# Antibody changes at the surface of a sulfur carrier protein

The target is the bacterial molybdopterin synthase sulfur carrier subunit.

Target sequence: MTRVAFLIPAALRPLAEGRSRLHVDVPRGSPSLGEALDALWALYPGIRDRVLTEQGEVRPHVNVFVGTESSRWSGGLATPVPEGAEISILPAVSGG

Starting antibody Fv, numbered sequentially along each chain: VH: QVQLQESGPGLVKPSETLSLTCTVSGFSISGYDWHWVRQAPGKGLEWLGVIDPSGAANYNTPFTSRLTISVDTSKNQFSLKLSSVTAADTAVYYCARLDLEGDYHWGQGTLVTVSS VL: EIVLTQSPDFQSVTPKEKVTITCRASQSIEDDLHWYQQKPDQSPKLLIKHASELLSGIPSRFSGSGSGTDFTLTINSLEAEDAATYYCQQDGKEPTTFGQGTKLEIK

Every structure here is a prediction, and every binding outcome is inferred from those structures rather than measured.

## The CDR-H3 loop

The first trial makes the change VH E101S, and the design ranks better. The glutamate rests against target T68, whereas the shorter serine only grazes it. No contact is added, so the gain may come from removing a charge that has no salt-bridge partner. VH S101 becomes part of the baseline, the running best on which each trial is built.

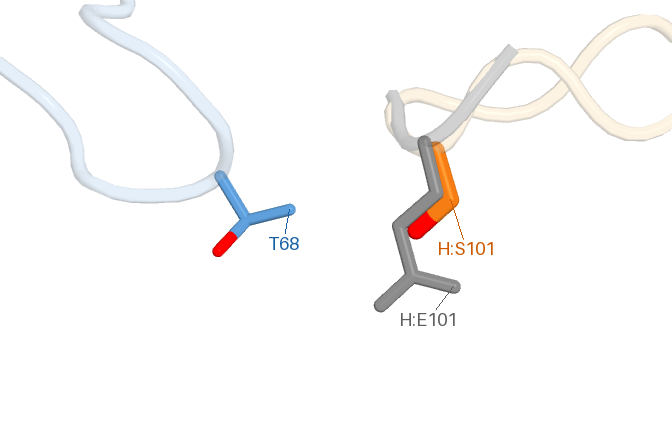
VH E101S beside target T68, with the old side chain in gray, the new one in orange and target residues in blue. In every panel, a dashed line is a polar contact in that particular model; the text goes by what most predictions agree on, which may be fewer bonds.

## Loops facing target R13 and R21

Trial 2 combines VL D32S, H50A and E94G, one in each VL CDR, and is predicted to bind far worse. In the baseline, VL D32 and E94 form salt bridges with target R21 and R13, respectively, while VL H50 leans on R21. The variant cannot be placed reliably on the target. Stripping acids from around these arginines is a plausible cause, but the changes cannot be judged separately.

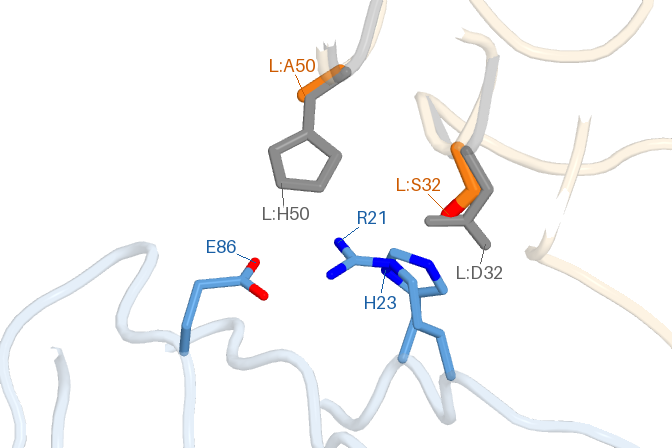
VL D32S and H50A, laid onto the baseline pose, with target R21, H23 and E86.

Next come VH S30R and D33E in CDR-H1 with VH A56K in CDR-H2, which together are predicted to destabilize the complex severely. Beforehand, VH S30 skims target V93 and S94, VH D33 pairs with target R13, and VH A56 sits against target A11. Afterward, no dependable pose emerges. Long, positive side chains may fit poorly beside an arginine-rich surface, and the set is dropped.

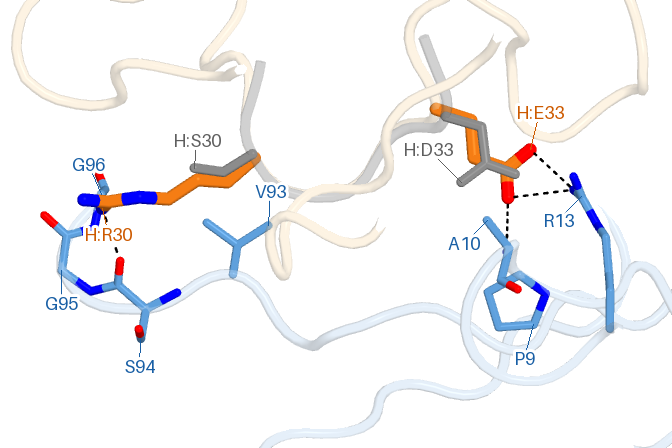
VH D33E and S30R near target A10, R13, V93 and S94.

With VH D52S, VL D32G and VL D91E, trial 4 ranks far worse. All three aspartates make polar contacts in the baseline: VH D52 with the backbone of target A11, VL D32 with target R21 and H23, and VL D91, through its own backbone, with target S20. The new arrangement is too uncertain to show which disturbance matters.

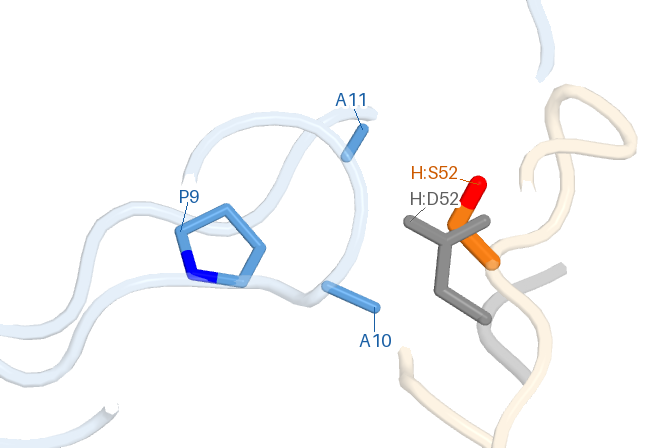
VH D52S with target P9, A10 and A11.

Trial 5 joins VH D52L to VL D91H and G92E in CDR-L3, and predicted binding is much worse. Leucine cannot reproduce the aspartate's hydrogen bond to target A11, and the larger VL side chains might distort the backbone that meets target S20. Without a trustworthy pose, these remain guesses. The baseline stands.

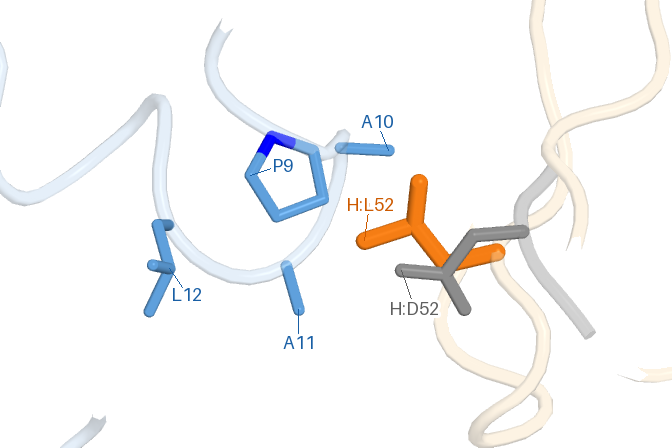
VH D52L, laid onto the baseline pose, with target P9, A10, A11 and L12.

Trial 6 makes the single change VL E94D and is predicted to destabilize the complex greatly. This CDR-L3 glutamate lies along target R13 and forms a salt bridge with it, while its backbone hydrogen-bonds to that of target G18. Aspartate keeps the charge but is one methylene shorter, and the antibody no longer has a clear placement. Charge alone seems insufficient here.

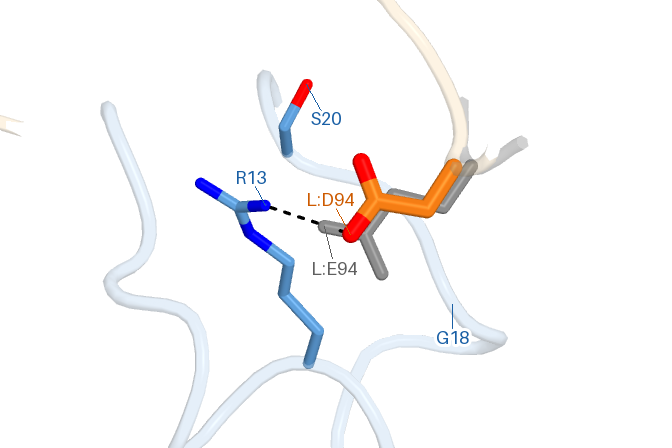
VL E94D with target R13, G18 and S20.

## CDR-L3 and the surrounding loops

Trial 7 brings together VH D33E, VH P53Q and VL G92D, and is predicted to bind better. VH E33 preserves the salt bridge to target R13. In CDR-H2, where proline has no lasting contact, VH Q53 hydrogen-bonds to the backbone of target P91 and touches V93. VL D92 adds a salbridge-type charge pair with target R19, and its backbone bonding extends from target S20 to R21.

Elsewhere, VL K93 settles against target G18, while hydrogen bonds from VH D52 to target A11 and VL D91 to target S20 disappear. The new contacts presumably outweigh these losses, though no one change can take the credit. All three enter the baseline.

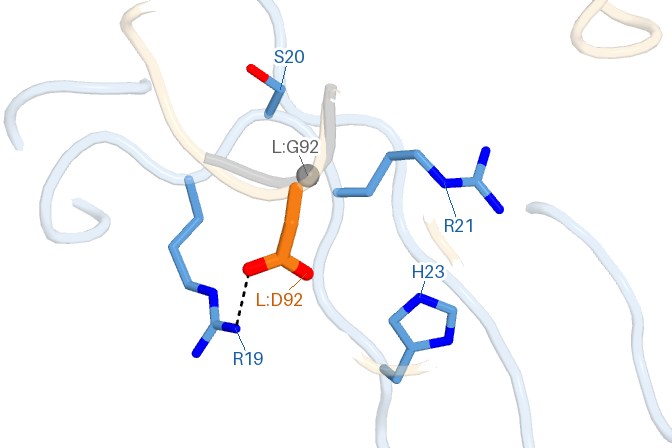
VL G92D with target R19, S20, R21 and H23.

On this new baseline, trial 8 repeats VL E94D and ranks far worse. Glutamate still holds target R13 and the G18 backbone, while the aspartate version has no reliable pose. The contacts gained nearby apparently cannot make up for the shorter side chain.

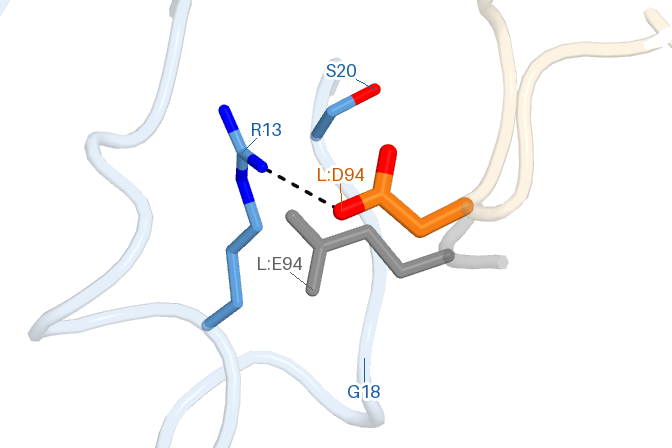
VL E94D beside target R13, G18 and S20.

VL E30Y, in CDR-L1, leaves the ranking about level in trial 9. Tyrosine stays against target H23 but gives up the salbridge to target R3, and VL K93 loses touch with target G18. Either the R3 pairing contributes little or the aromatic ring compensates for it. The baseline keeps glutamate.

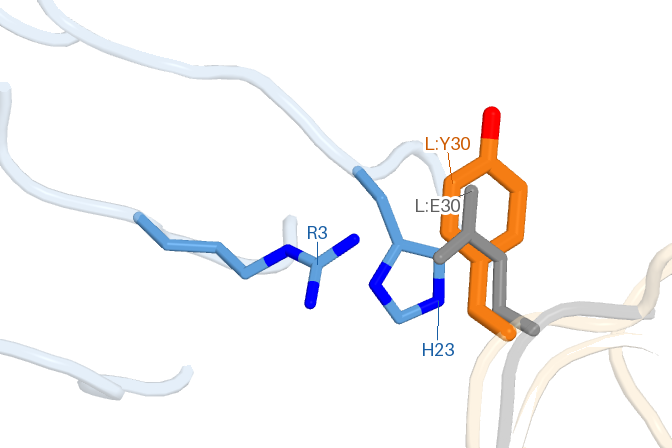
VL E30Y with target R3 and H23.

Trial 10 introduces VH G31K, VL E30G and VL D92S, and is predicted to bind much worse. The VL changes remove the acids paired with target R3 and R19, and lysine replaces a CDR-H1 glycine that brushes target L90. The combined shift toward positive charge may be unfavorable, but the pose is too uncertain to confirm this.

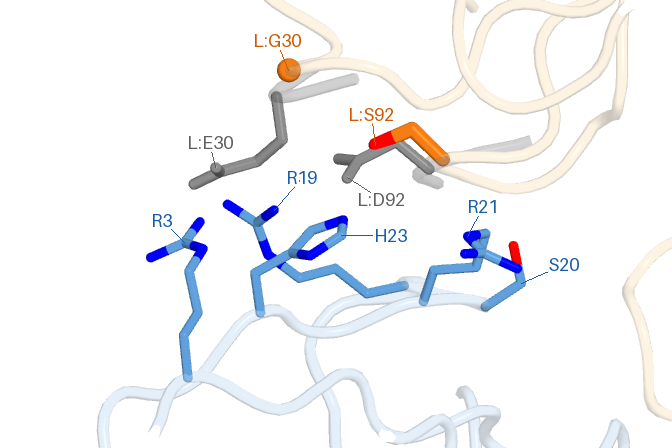
VL D92S and E30G with target R3, R19, S20, R21 and H23.

Trial 11 tests VH I29Y with VL D91S and D92T, and ranks about the same. VH position 29, in CDR-H1, makes no consistent contact with either side chain, and VL position 91 still only brushes target S20 and R21. VL T92 loses the salt bridge to target R19 but retains the backbone bonds to S20 and R21, suggesting that this charge is dispensable. None of these changes is kept.

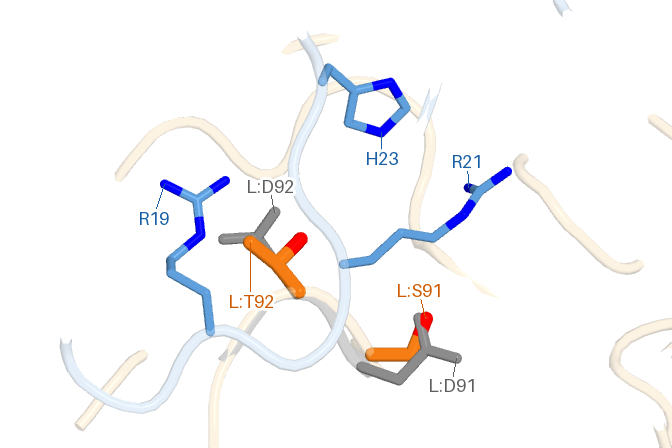
VL D92T and D91S with target R19, R21 and H23.

The changes VH G31L, D52S and S101G, one in each VH CDR, are predicted to destabilize the complex sharply in trial 12. In the baseline, VH D52 rests on target P91, while VH G31 and S101 lightly touch target L90 and T68, respectively. These modest contacts do not explain so large a drop, and the variant offers no reliable pose to inspect.

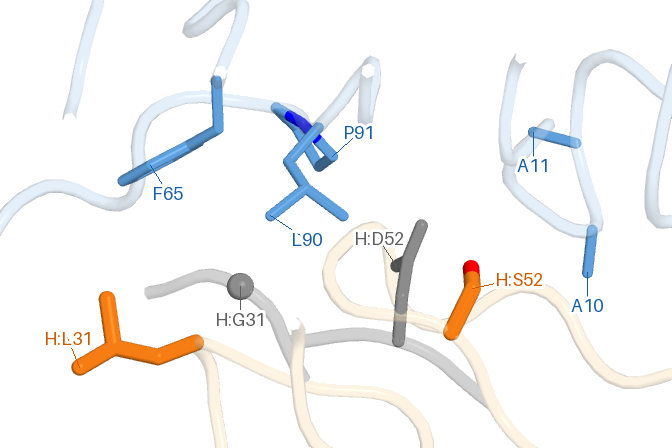
VH D52S and G31L with target A10, A11, F65, L90 and P91.

Trial 13 changes only VL D92N and is predicted to stabilize the complex. Asparagine is about the size of aspartate but neutral. It hydrogen-bonds to target R19 in place of the salt bridge and keeps the backbone pairing with target S20 and R21, although VL H50 loses contact with R21. An amide may cost less to pull out of water than a carboxylate while still offering arginine a partner. VL N92 is carried forward.

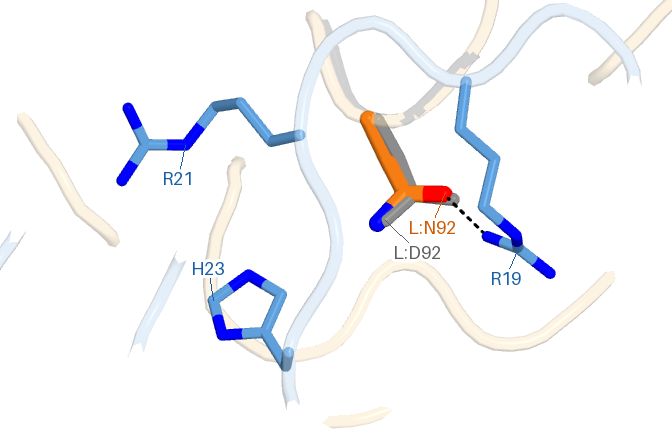
VL D92N with target R19, R21 and H23.

With that asparagine in place, trial 14 tries VL E94D, and the design ranks worse. This time aspartate keeps the same kinds of contact with target R13 and G18. VL N92 gains a backbone hydrogen bond to target S20, but VH N58 loses its bond to the backbone of target A10. Perhaps the shorter acid reaches R13 only through a shift that costs contact elsewhere.

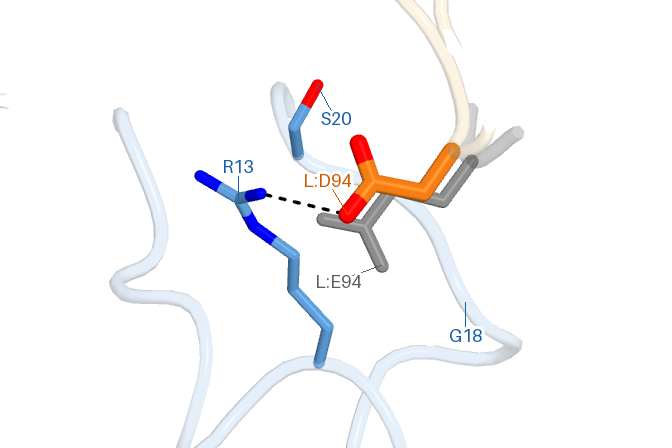
VL E94D shown against target R13, G18 and S20.

Trial 15 makes VL E94Y at the same position and is predicted to bind far worse. Tyrosine lies against target R13 and preserves the G18 backbone bond, but offers R13 a hydrogen bond instead of a salt bridge. Although VH Y32 now meets target L90, VH D52 leaves target P91, and VH Q53 and N58 lose their bonds to target A92 and A10. The bulky, neutral ring seems to unsettle CDR-H2 as well, and the baseline retains VL E94.

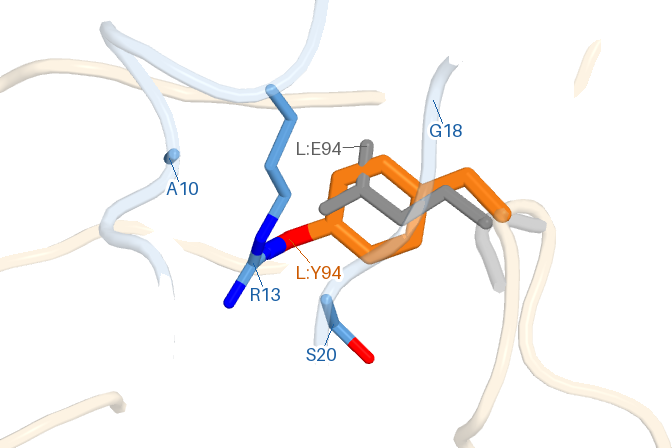
VL E94Y with target A10, R13, G18 and S20.

## CDR-L1, CDR-H1 and their neighbors

In trial 16, VL D32Y makes little difference to predicted binding. The salt bridge to target R21 and hydrogen bond to H23 give way to a ring lying across target R21, L22 and H23. VL H50 gains a hydrogen bond to target R21, and VL E30 trades its pairing with target R3 and packing against H23 for hydrogen bonds to H23. These exchanges appear to balance, and VL D32 stays.

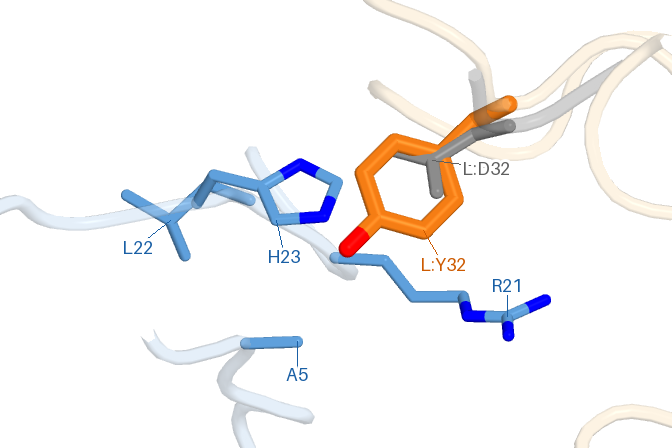
VL D32Y with target A5, R21, L22 and H23.

Trial 17, VH G31Y, ranks worse than the baseline. Where glycine skims target L90, tyrosine rests on target V93. New hydrogen bonds join VH E33 to the backbone of target A10 and VL H50 to target R21. However, VH D52 loses contact with target P91, and VH Q53 its bond to target A92. The added bulk may displace more useful CDR-H2 contacts, and the change is not kept.

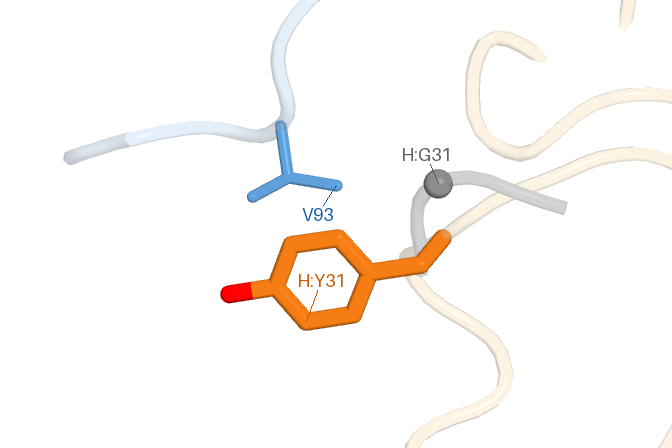
VH G31Y with target V93.

Trial 18 combines VH Q53S with VL E30N and E94N, and is predicted to destabilize the complex heavily. Serine may be too short for the bonds that VH Q53 makes to the backbone of target P91 and A92, and the asparagines cannot form salt bridges with target R3 and R13. No clear pose results. Given the earlier trials, losing VL E94 is a likely contributor, though it is not isolated here.

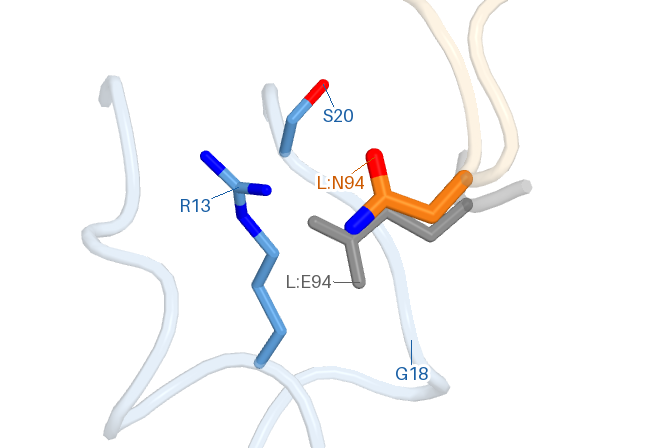
VL E94N with target R13, G18 and S20.

## The whole interface

The best design is the baseline from trial 13, carrying VH D33E, P53Q and E101S with VL G92N. It ranks far better than the start, and its interface is predicted with confidence.

Final sequences: VH: QVQLQESGPGLVKPSETLSLTCTVSGFSISGYEWHWVRQAPGKGLEWLGVIDQSGAANYNTPFTSRLTISVDTSKNQFSLKLSSVTAADTAVYYCARLDLSGDYHWGQGTLVTVSS VL: EIVLTQSPDFQSVTPKEKVTITCRASQSIEDDLHWYQQKPDQSPKLLIKHASELLSGIPSRFSGSGSGTDFTLTINSLEAEDAATYYCQQDNKEPTTFGQGTKLEIK

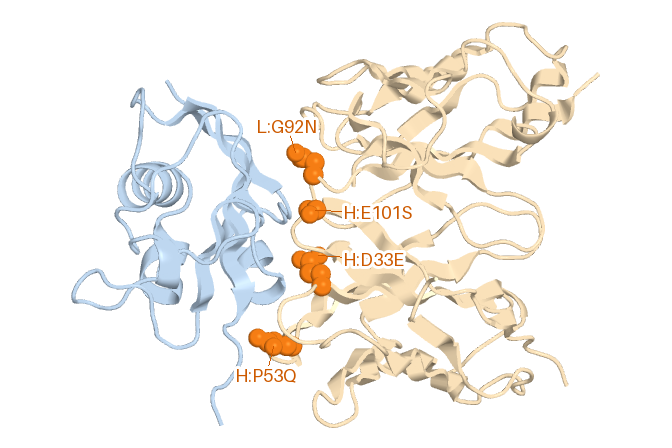
The final complex, with the target in pale blue, the antibody in pale orange and side chains that differ from the start as orange spheres.

The predictions favor acids around target R13, most clearly glutamate at VL 94, where both a shorter acid and an aromatic ring rank worse. VH E33 pairs with the same arginine. At VL 92 they favor asparagine, which meets target R19 with a neutral amide while its backbone pairs with target S20 and R21. VL 30 and 32 are more tolerant, each accepting tyrosine in place of its acid when changed alone.

On the VH side, the favored design sets D52, Q53 and S54 against target P91, with the glutamine bonding to the backbone, though its benefit is seen only alongside other changes. Small VH A56 and polar N58 meet target A11 and A10, and hydrophobic VH L100, never varied, covers target F65 and T68. Serine is preferred to glutamate at VH 101. The predictions argue against bulk at VH 31, against combinations that strip several arginine-facing acids or add long positive side chains, and against new contacts gained at the expense of CDR-H2.